# Design review of a minibinder against a Staphylococcus DUF2829 protein

The target is a DUF2829 domain-containing protein from Staphylococcus.

Target sequence: MNIQDATKLATKHLVTMTRSEWDTSHKTEILPTNDEFLQCIVVGKNGNSITKYWEPSANDLLADDWIVKGQE

Starting binder sequence: SNKAVAILLTLIVSIRLILAKYAKKPKLSRKEQKKVIDEMIEVKVKEYNKAEGDLETQRAVNRIFFDSVEMFKKANQ

Structure prediction before any mutation:
């Protein structure tokens, strides 16, 4: 699904979203929020590393391979 | 399960300890509020990862985290 639909479902269900192309060994997940301090939080294995806040690429924004956790 | 209860209890206690550390100053600056929230995110991510494979516990971690951030922000208005 596109990022707009993924974000709507993730916020509705209080779950994360990820791209199917992302490396599962790192298990990167995005917790989207409408909070100015939280923004979009990186969770999963890589969420403890360099950045807590998601910095999307243009490809991430345009991607159509978004999946929502628990909607598989 | 005992694992799920331990995760959620650890999250709640850890957040309370963070908030208690900063409770002496009723009006935190924006920078100070960001620091408190960053500490809460670290705990949230740690407990979230412990719940891997347990969607309902992961959802509960997210709910507790969001509620705690909202309570913290309201207390600093």
């Amino acid at each position: 699904m596109n990022i707009q639909d993924a974000t709507k479902l993730a916020t509705k269900h209080l779950v994360t979203m990820t791209r199917s192309e992302w490396d599962t060994s790192h298990k990167t997940e995005i917790l989207p929020t409408n909070d100015e301090f939280l923004q979009c939080i990186v969770v999963g294995k890589n969420g403890n590393s360099i950045t807590k806040y998601w910095e999307p690429s243009a490809n991430d924004l345009l991607a159509d391979d978004w999946i929502v956790k628990g909607q598989e | 399960s005992n694992k799920a209860v331990a995760i959620l209890l650890t999250l709640i206690v850890s957040i309370r300890l963070i908030l208690a550390k900063y409770a002496k100053k009723p009006k935190l600056s924006r920078k100070e509020q960001k620091k408190v929230i960053d500490e809460m995110i670290e705990v949230k991510v740690k407990e979230y990862n412990k719940a891997e494979g347990d969607l309902e516990t992961q959802r509960a971690v997210n709910r507790i985290f969001f509620d705690s951030v909202e309570m913290f922000k309201k207390a600093n208005q």

All structures and outcomes here come from computational prediction, and nothing has been measured in a lab.

## The binder's loop and surrounding helices

Round 1 makes the substitution Glu52Asn, in the loop between binder helices 2 and 3, and predicted affinity is essentially unchanged. The glutamate only grazes target Lys27, and the asparagine finds no lasting partner, so there seems to be little to lose here. The starting sequence remains the working design.

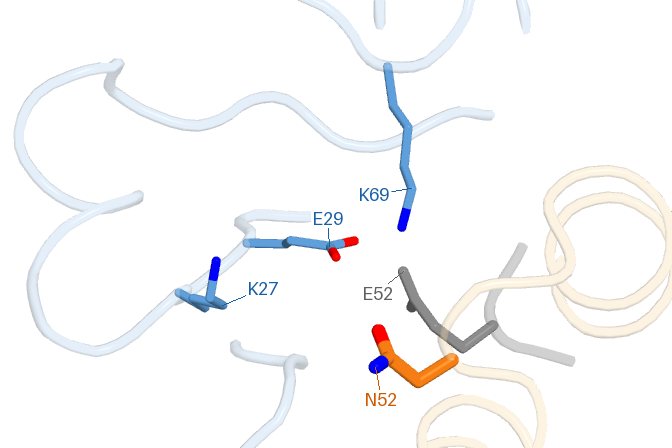
Glu52Asn is shown with target Lys27, Glu29 and Lys69, with the old side chain in gray, the new one in orange and target residues in blue. Here and below, any dashes link polar atoms that lie close in one sampled model; the description keeps to bonds found in a majority of the models.

Round 2 combines Val45His in helix 2 with Lys73Trp in helix 3. Predicted affinity is much lower. In the working design, Val45 brushes target Val42, Val43 and Asn48, while Lys73 rests against target Asp35 and Phe37 and forms a salt bridge with the aspartate. The variant cannot be placed reliably on the target, so its contacts are unknown. Tryptophan cannot keep the charge pair, and histidine may be too large or polar for position 45, but their effects cannot be separated. Neither is kept.

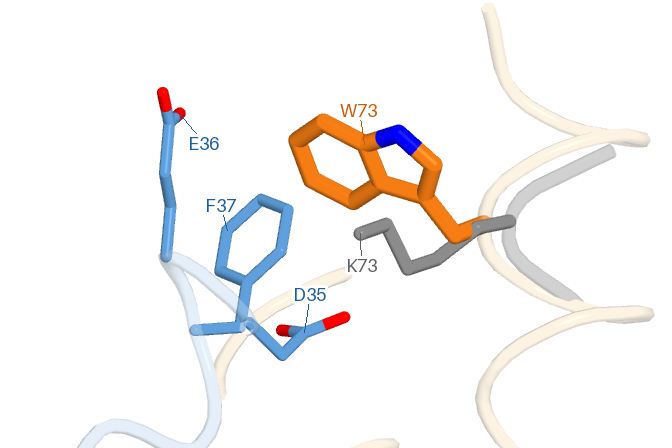
Lys73Trp is laid onto the earlier design's pose, beside target Asp35, Glu36 and Phe37.

With Ser14Thr in round 3, predicted affinity stays about the same. Neither side chain at this helix 1 position keeps in contact with the target, and the binder appears to accommodate the extra methyl group. The working design retains serine.

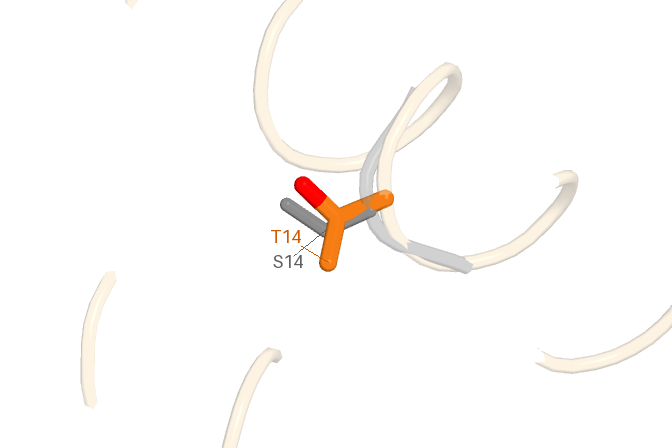
Ser14Thr is shown with no target residue near enough to draw.

## Around target Phe37, Tyr53 and Leu14

Round 4 brings Asp38Thr and Ile41Glu into helix 2, giving a far lower predicted affinity. Binder Asp38 lies against target Lys52 and hydrogen-bonds to target Tyr53. Binder Ile41 nestles among the target's Leu38, Ile41, Lys52 and Tyr53. No dependable bound arrangement emerges for the variant. Burying a carboxylate in this largely nonpolar site would probably be costly, and threonine may not reproduce the aspartate's hydrogen bond. Either could contribute, and both are discarded.

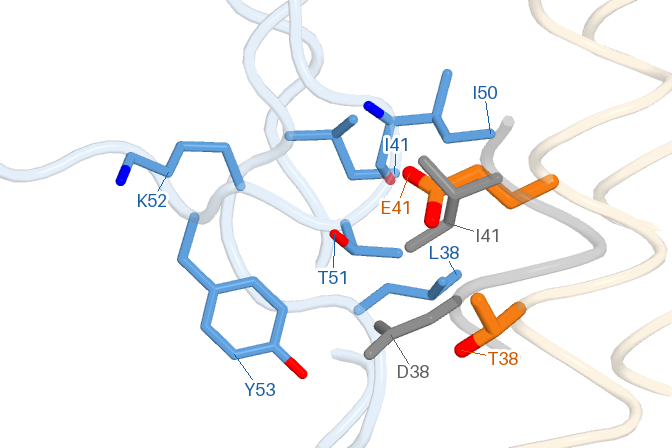
Ile41Glu and Asp38Thr appear with target residues including Leu38, Ile41, Lys52 and Tyr53.

In round 5, Arg30Lys leaves predicted affinity about level. The arginine, early in helix 2, leans on target Phe37, whereas the lysine only skims target Glu36 and Phe37. Since a looser contact is tolerated, the arginine's particular fit seems to matter little. Arg30 stays.

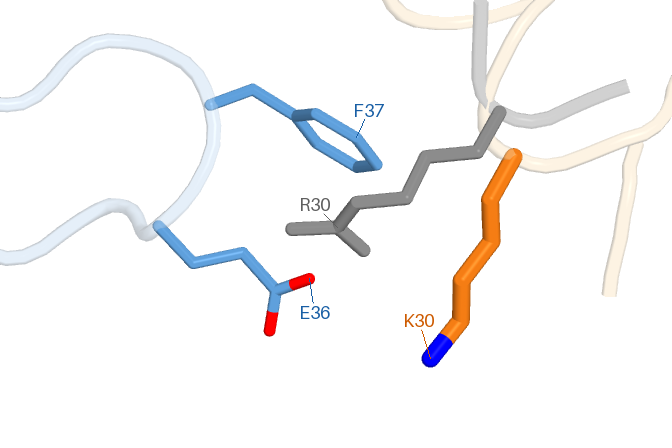
Arg30Lys is shown next to target Glu36 and Phe37.

Round 6 tries Asp38Leu alone, and predicted affinity is lower. Leucine is similar in shape to aspartate, but its side chain cannot accept a hydrogen bond from target Tyr53 or complement the charge of target Lys52. The variant's placement is uncertain, so it is only an inference that this polar pairing is what it lacks. The working design keeps Asp38.

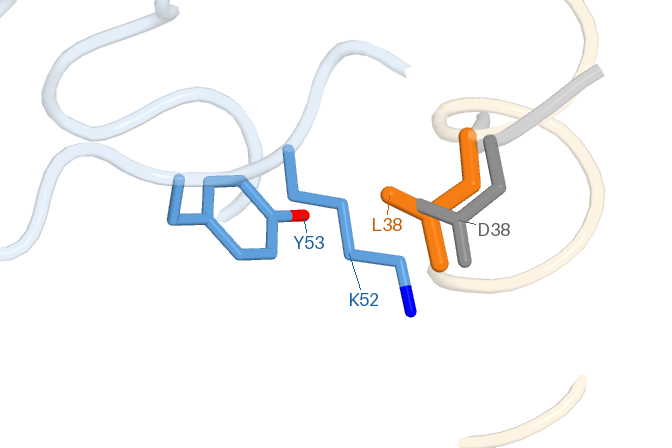
Asp38Leu is shown with target Lys52 and Tyr53.

Arg63Trp, in round 7, makes no appreciable difference to predicted affinity. The helix 3 arginine sits against target Leu14, which the tryptophan touches only lightly. A large hydrophobic ring generally helps only when it has a surface to cover, and here it seems to find little. The substitution is not adopted.

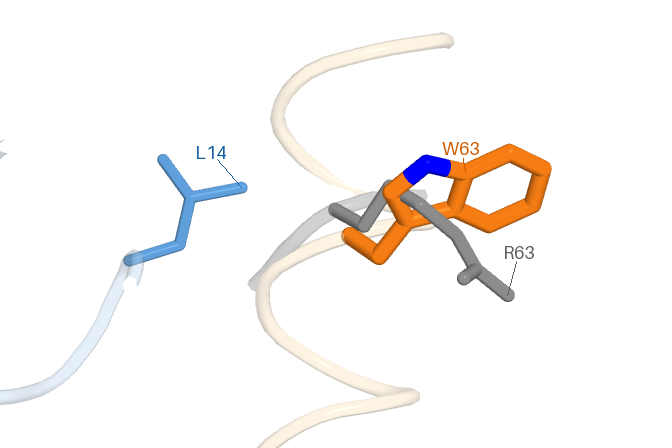
Arg63Trp is shown beside target Leu14.

Round 8 pairs Ile37Phe in helix 2 with Phe65Tyr in helix 3, and predicted affinity comes out much lower. Binder Ile37 contacts target Phe37, and binder Phe65 covers target Leu38 and Ile41. The variant has no trustworthy placement to compare with this. A ring at position 37 might crowd the interface, or the new hydroxyl at 65 might be stranded among nonpolar side chains. Neither explanation is tested alone, and both original residues remain.

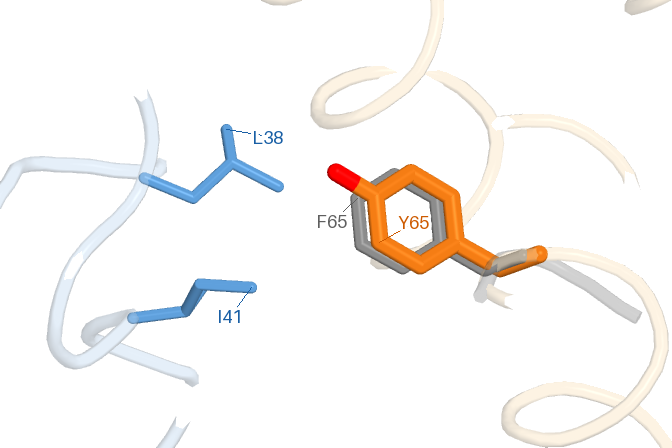
Phe65Tyr is shown with target Leu38 and Ile41.

## Helix 2 and the start of helix 3

Round 9 introduces Lys46Arg, and predicted affinity holds steady. The lysine has only a glancing contact with target Asn48, and the arginine has no persistent one. This helix 2 position looks peripheral, and the working design continues with lysine.

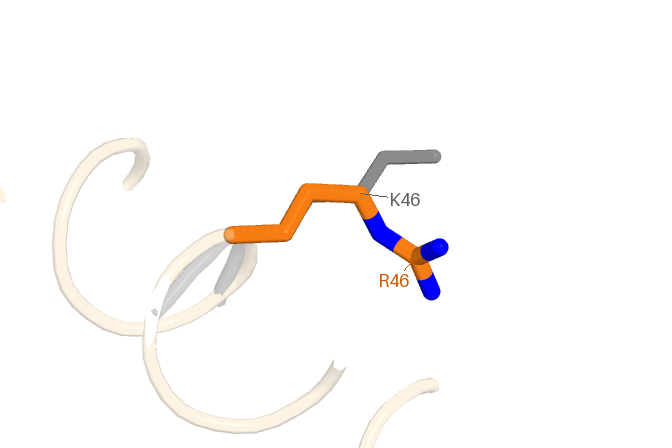
Lys46Arg is shown without target residues, as none is close enough to draw.

For Ile41Ala, in round 10, predicted affinity is lower. The binder's isoleucine fills the space between target Leu38, Ile41, Lys52 and Tyr53, and with alanine the binding mode becomes uncertain. A lone methyl group probably leaves that space underfilled. Unlike round 4, this round isolates the position, and both results fit a need for nonpolar bulk. Isoleucine is retained.

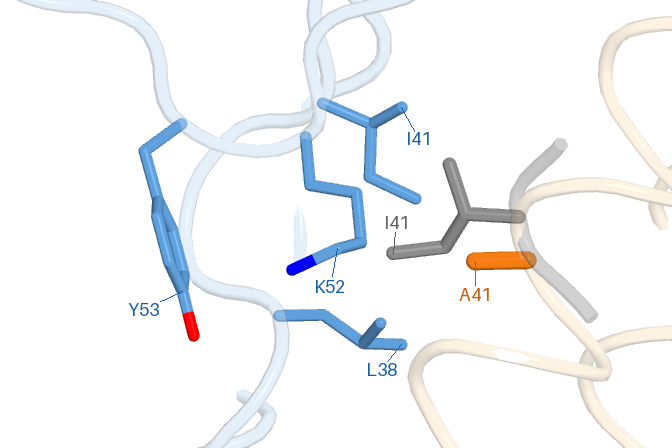
Ile41Ala is shown among target Leu38, Ile41, Lys52 and Tyr53.

Round 11 places Gln58Trp in helix 3. The result is a far lower predicted affinity. Glutamine hydrogen-bonds to target Lys69, while the tryptophan variant yields no reliable complex. An indole lacks the amide oxygen that can accept a bond from lysine, and its size may also obstruct the fit. Gln58 stays in the working design.

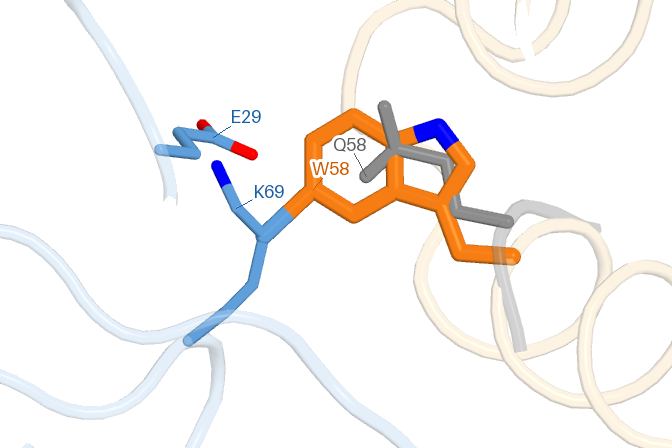
Gln58Trp is shown near target Glu29 and Lys69.

Lys34Val and Leu55Trp come together in round 12, with lower predicted affinity. In helix 2, Lys34 lies along target Phe37 and hydrogen-bonds to target Tyr53, and in helix 3, Leu55 meets target Lys69. The new contacts cannot be read with confidence. Valine lacks lysine's reach and amino group, and tryptophan may be oversized for its site, so either could be responsible. Both are set aside.

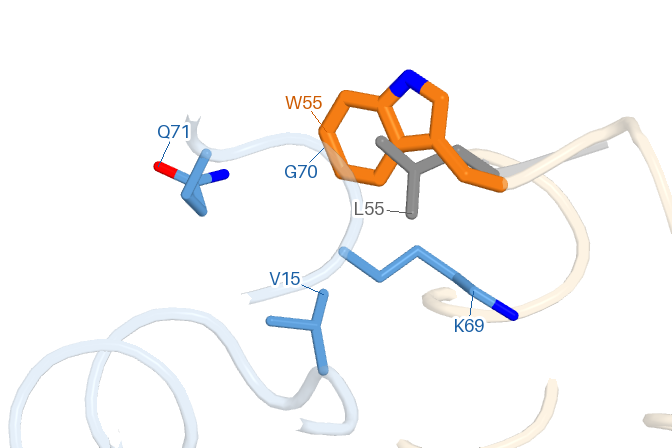
Leu55Trp is shown with target Val15, Lys69, Gly70 and Gln71.

## The target's strands and adjoining loops

Round 13 joins Val45Ala in helix 2 with Phe66Leu in helix 3, and predicted affinity is higher. Alanine gives up the valine's faint contacts with target Val42, Val43 and Asn48. Phe66 presses against target Leu14, Leu31, Thr33 and Leu38, whereas leucine only brushes Leu14, Thr33 and Leu38. Binder Ile41 also loses its contact with target Ile41.

These thinner contacts do not explain the gain. Smaller side chains might let the helices settle more comfortably, but that is conjecture, and neither substitution can be credited alone. Both enter the working design.

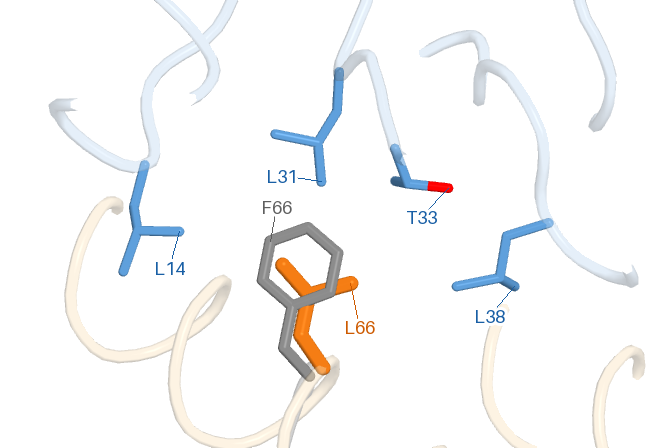
Phe66Leu is shown with target Leu14, Leu31, Thr33 and Leu38.

Round 14 adds Asn49Lys, and predicted affinity is lower than that of the new working design. The asparagine, late in helix 2, now lightly touches target Gly44, Lys45 and Gly47, while the lysine holds no steady contact. A short, neutral amide may suit this loop better than a long, positive side chain, particularly with target Lys45 nearby. Asn49 is kept.

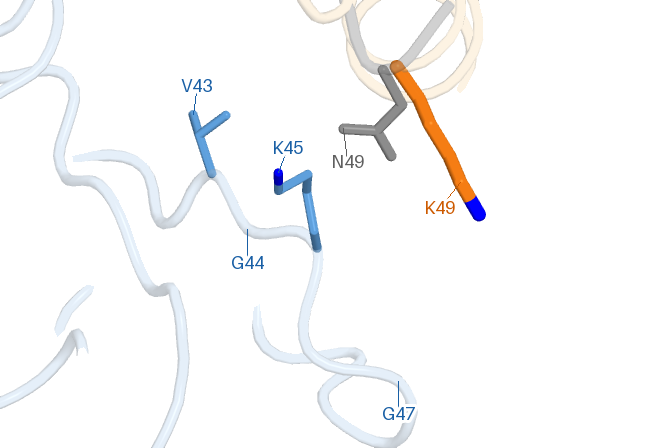
Asn49Lys is shown beside target Val43, Gly44, Lys45 and Gly47.

In round 15, Lys44Tyr gives a much higher predicted affinity. The helix 2 lysine merely grazes target Leu31 and Val43. Tyrosine settles onto target Leu31, Ile41 and Val43, a hydrophobic patch on the strands, and its broad ring probably shields that surface better than a flexible, charged chain can.

Neighboring contacts shift too. Binder Ile41 regains target Ile41, and binder Tyr48 now rests against target Thr16 and Glu29. Binder Asn62 loses its contact with target Leu31, as does binder Phe65 with target Ile41, which suggests that the tyrosine takes over part of their surface. Tyr44 is carried forward.

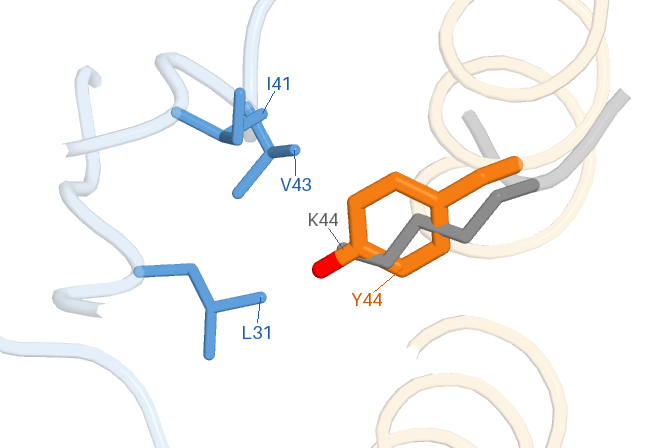
Lys44Tyr is shown with target Leu31, Ile41 and Val43.

Round 16 tests Arg30His, and predicted affinity is about the same. In this working design, the arginine forms a salt bridge with target Glu36 and leans on target Phe37. Histidine keeps only the Phe37 contact, so the salt bridge appears dispensable. Arg30 remains.

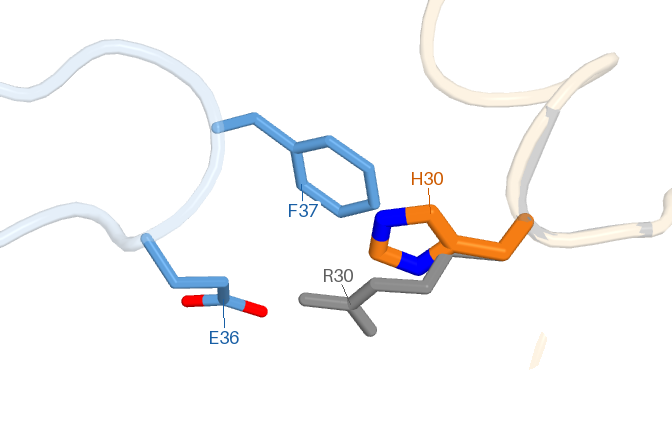
Arg30His is shown beside target Glu36 and Phe37.

## The interface as a whole

The best design is the one from round 15. It carries Val45Ala, Phe66Leu and Lys44Tyr, and its predicted affinity is much higher than that of the starting binder.

Final binder sequence: SNKAVAILLTLIVSIRLILAKYAKKPKLSRKEQKKVIDEMIEVYAKEYNKAEGDLETQRAVNRIFLDSVEMFKKANQ

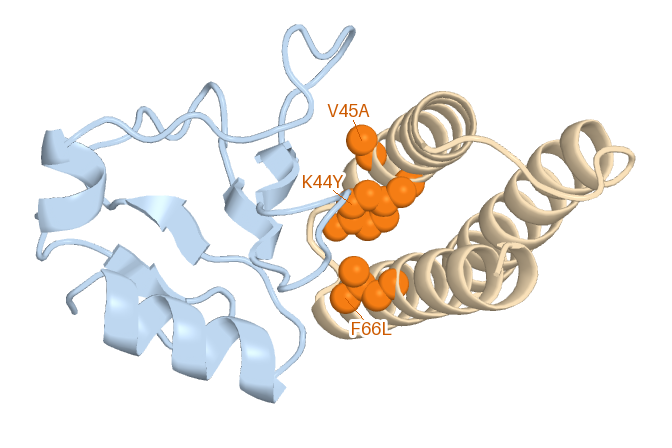
The whole final complex is shown with the target in pale blue, the binder in pale orange and the side chains that differ from the start as orange spheres.

The predictions favor a hydrophobic center on binder helix 2. The clearest evidence supports an aromatic tyrosine at position 44, over target Leu31, Ile41 and Val43, and a bulky nonpolar side chain at position 41, against target Leu38, Ile41, Lys52 and Tyr53. The smaller Ala45 and Leu66 are favored as a pair, with their separate contributions unknown.

Around that center, the predictions favor polar side chains matched to their partners: binder Asp38 with target Tyr53, binder Gln58 with target Lys69, and binder Asn49 with the backbone of target Gly44. Binder Tyr48, Arg59 and Asn62 also make modelled hydrogen bonds to the target, but no round tests them. Binder Lys34, Ile37, Leu55, Phe65 and Lys73 are reasonable to preserve, although the evidence for each comes from a double substitution.

The substitutions tried at binder positions 14, 30, 46, 52 and 63 leave predicted affinity about level. The predictions argue against shrinking binder Ile41, making Asp38 hydrophobic, putting a bulky ring at position 58 or placing a lysine at position 49.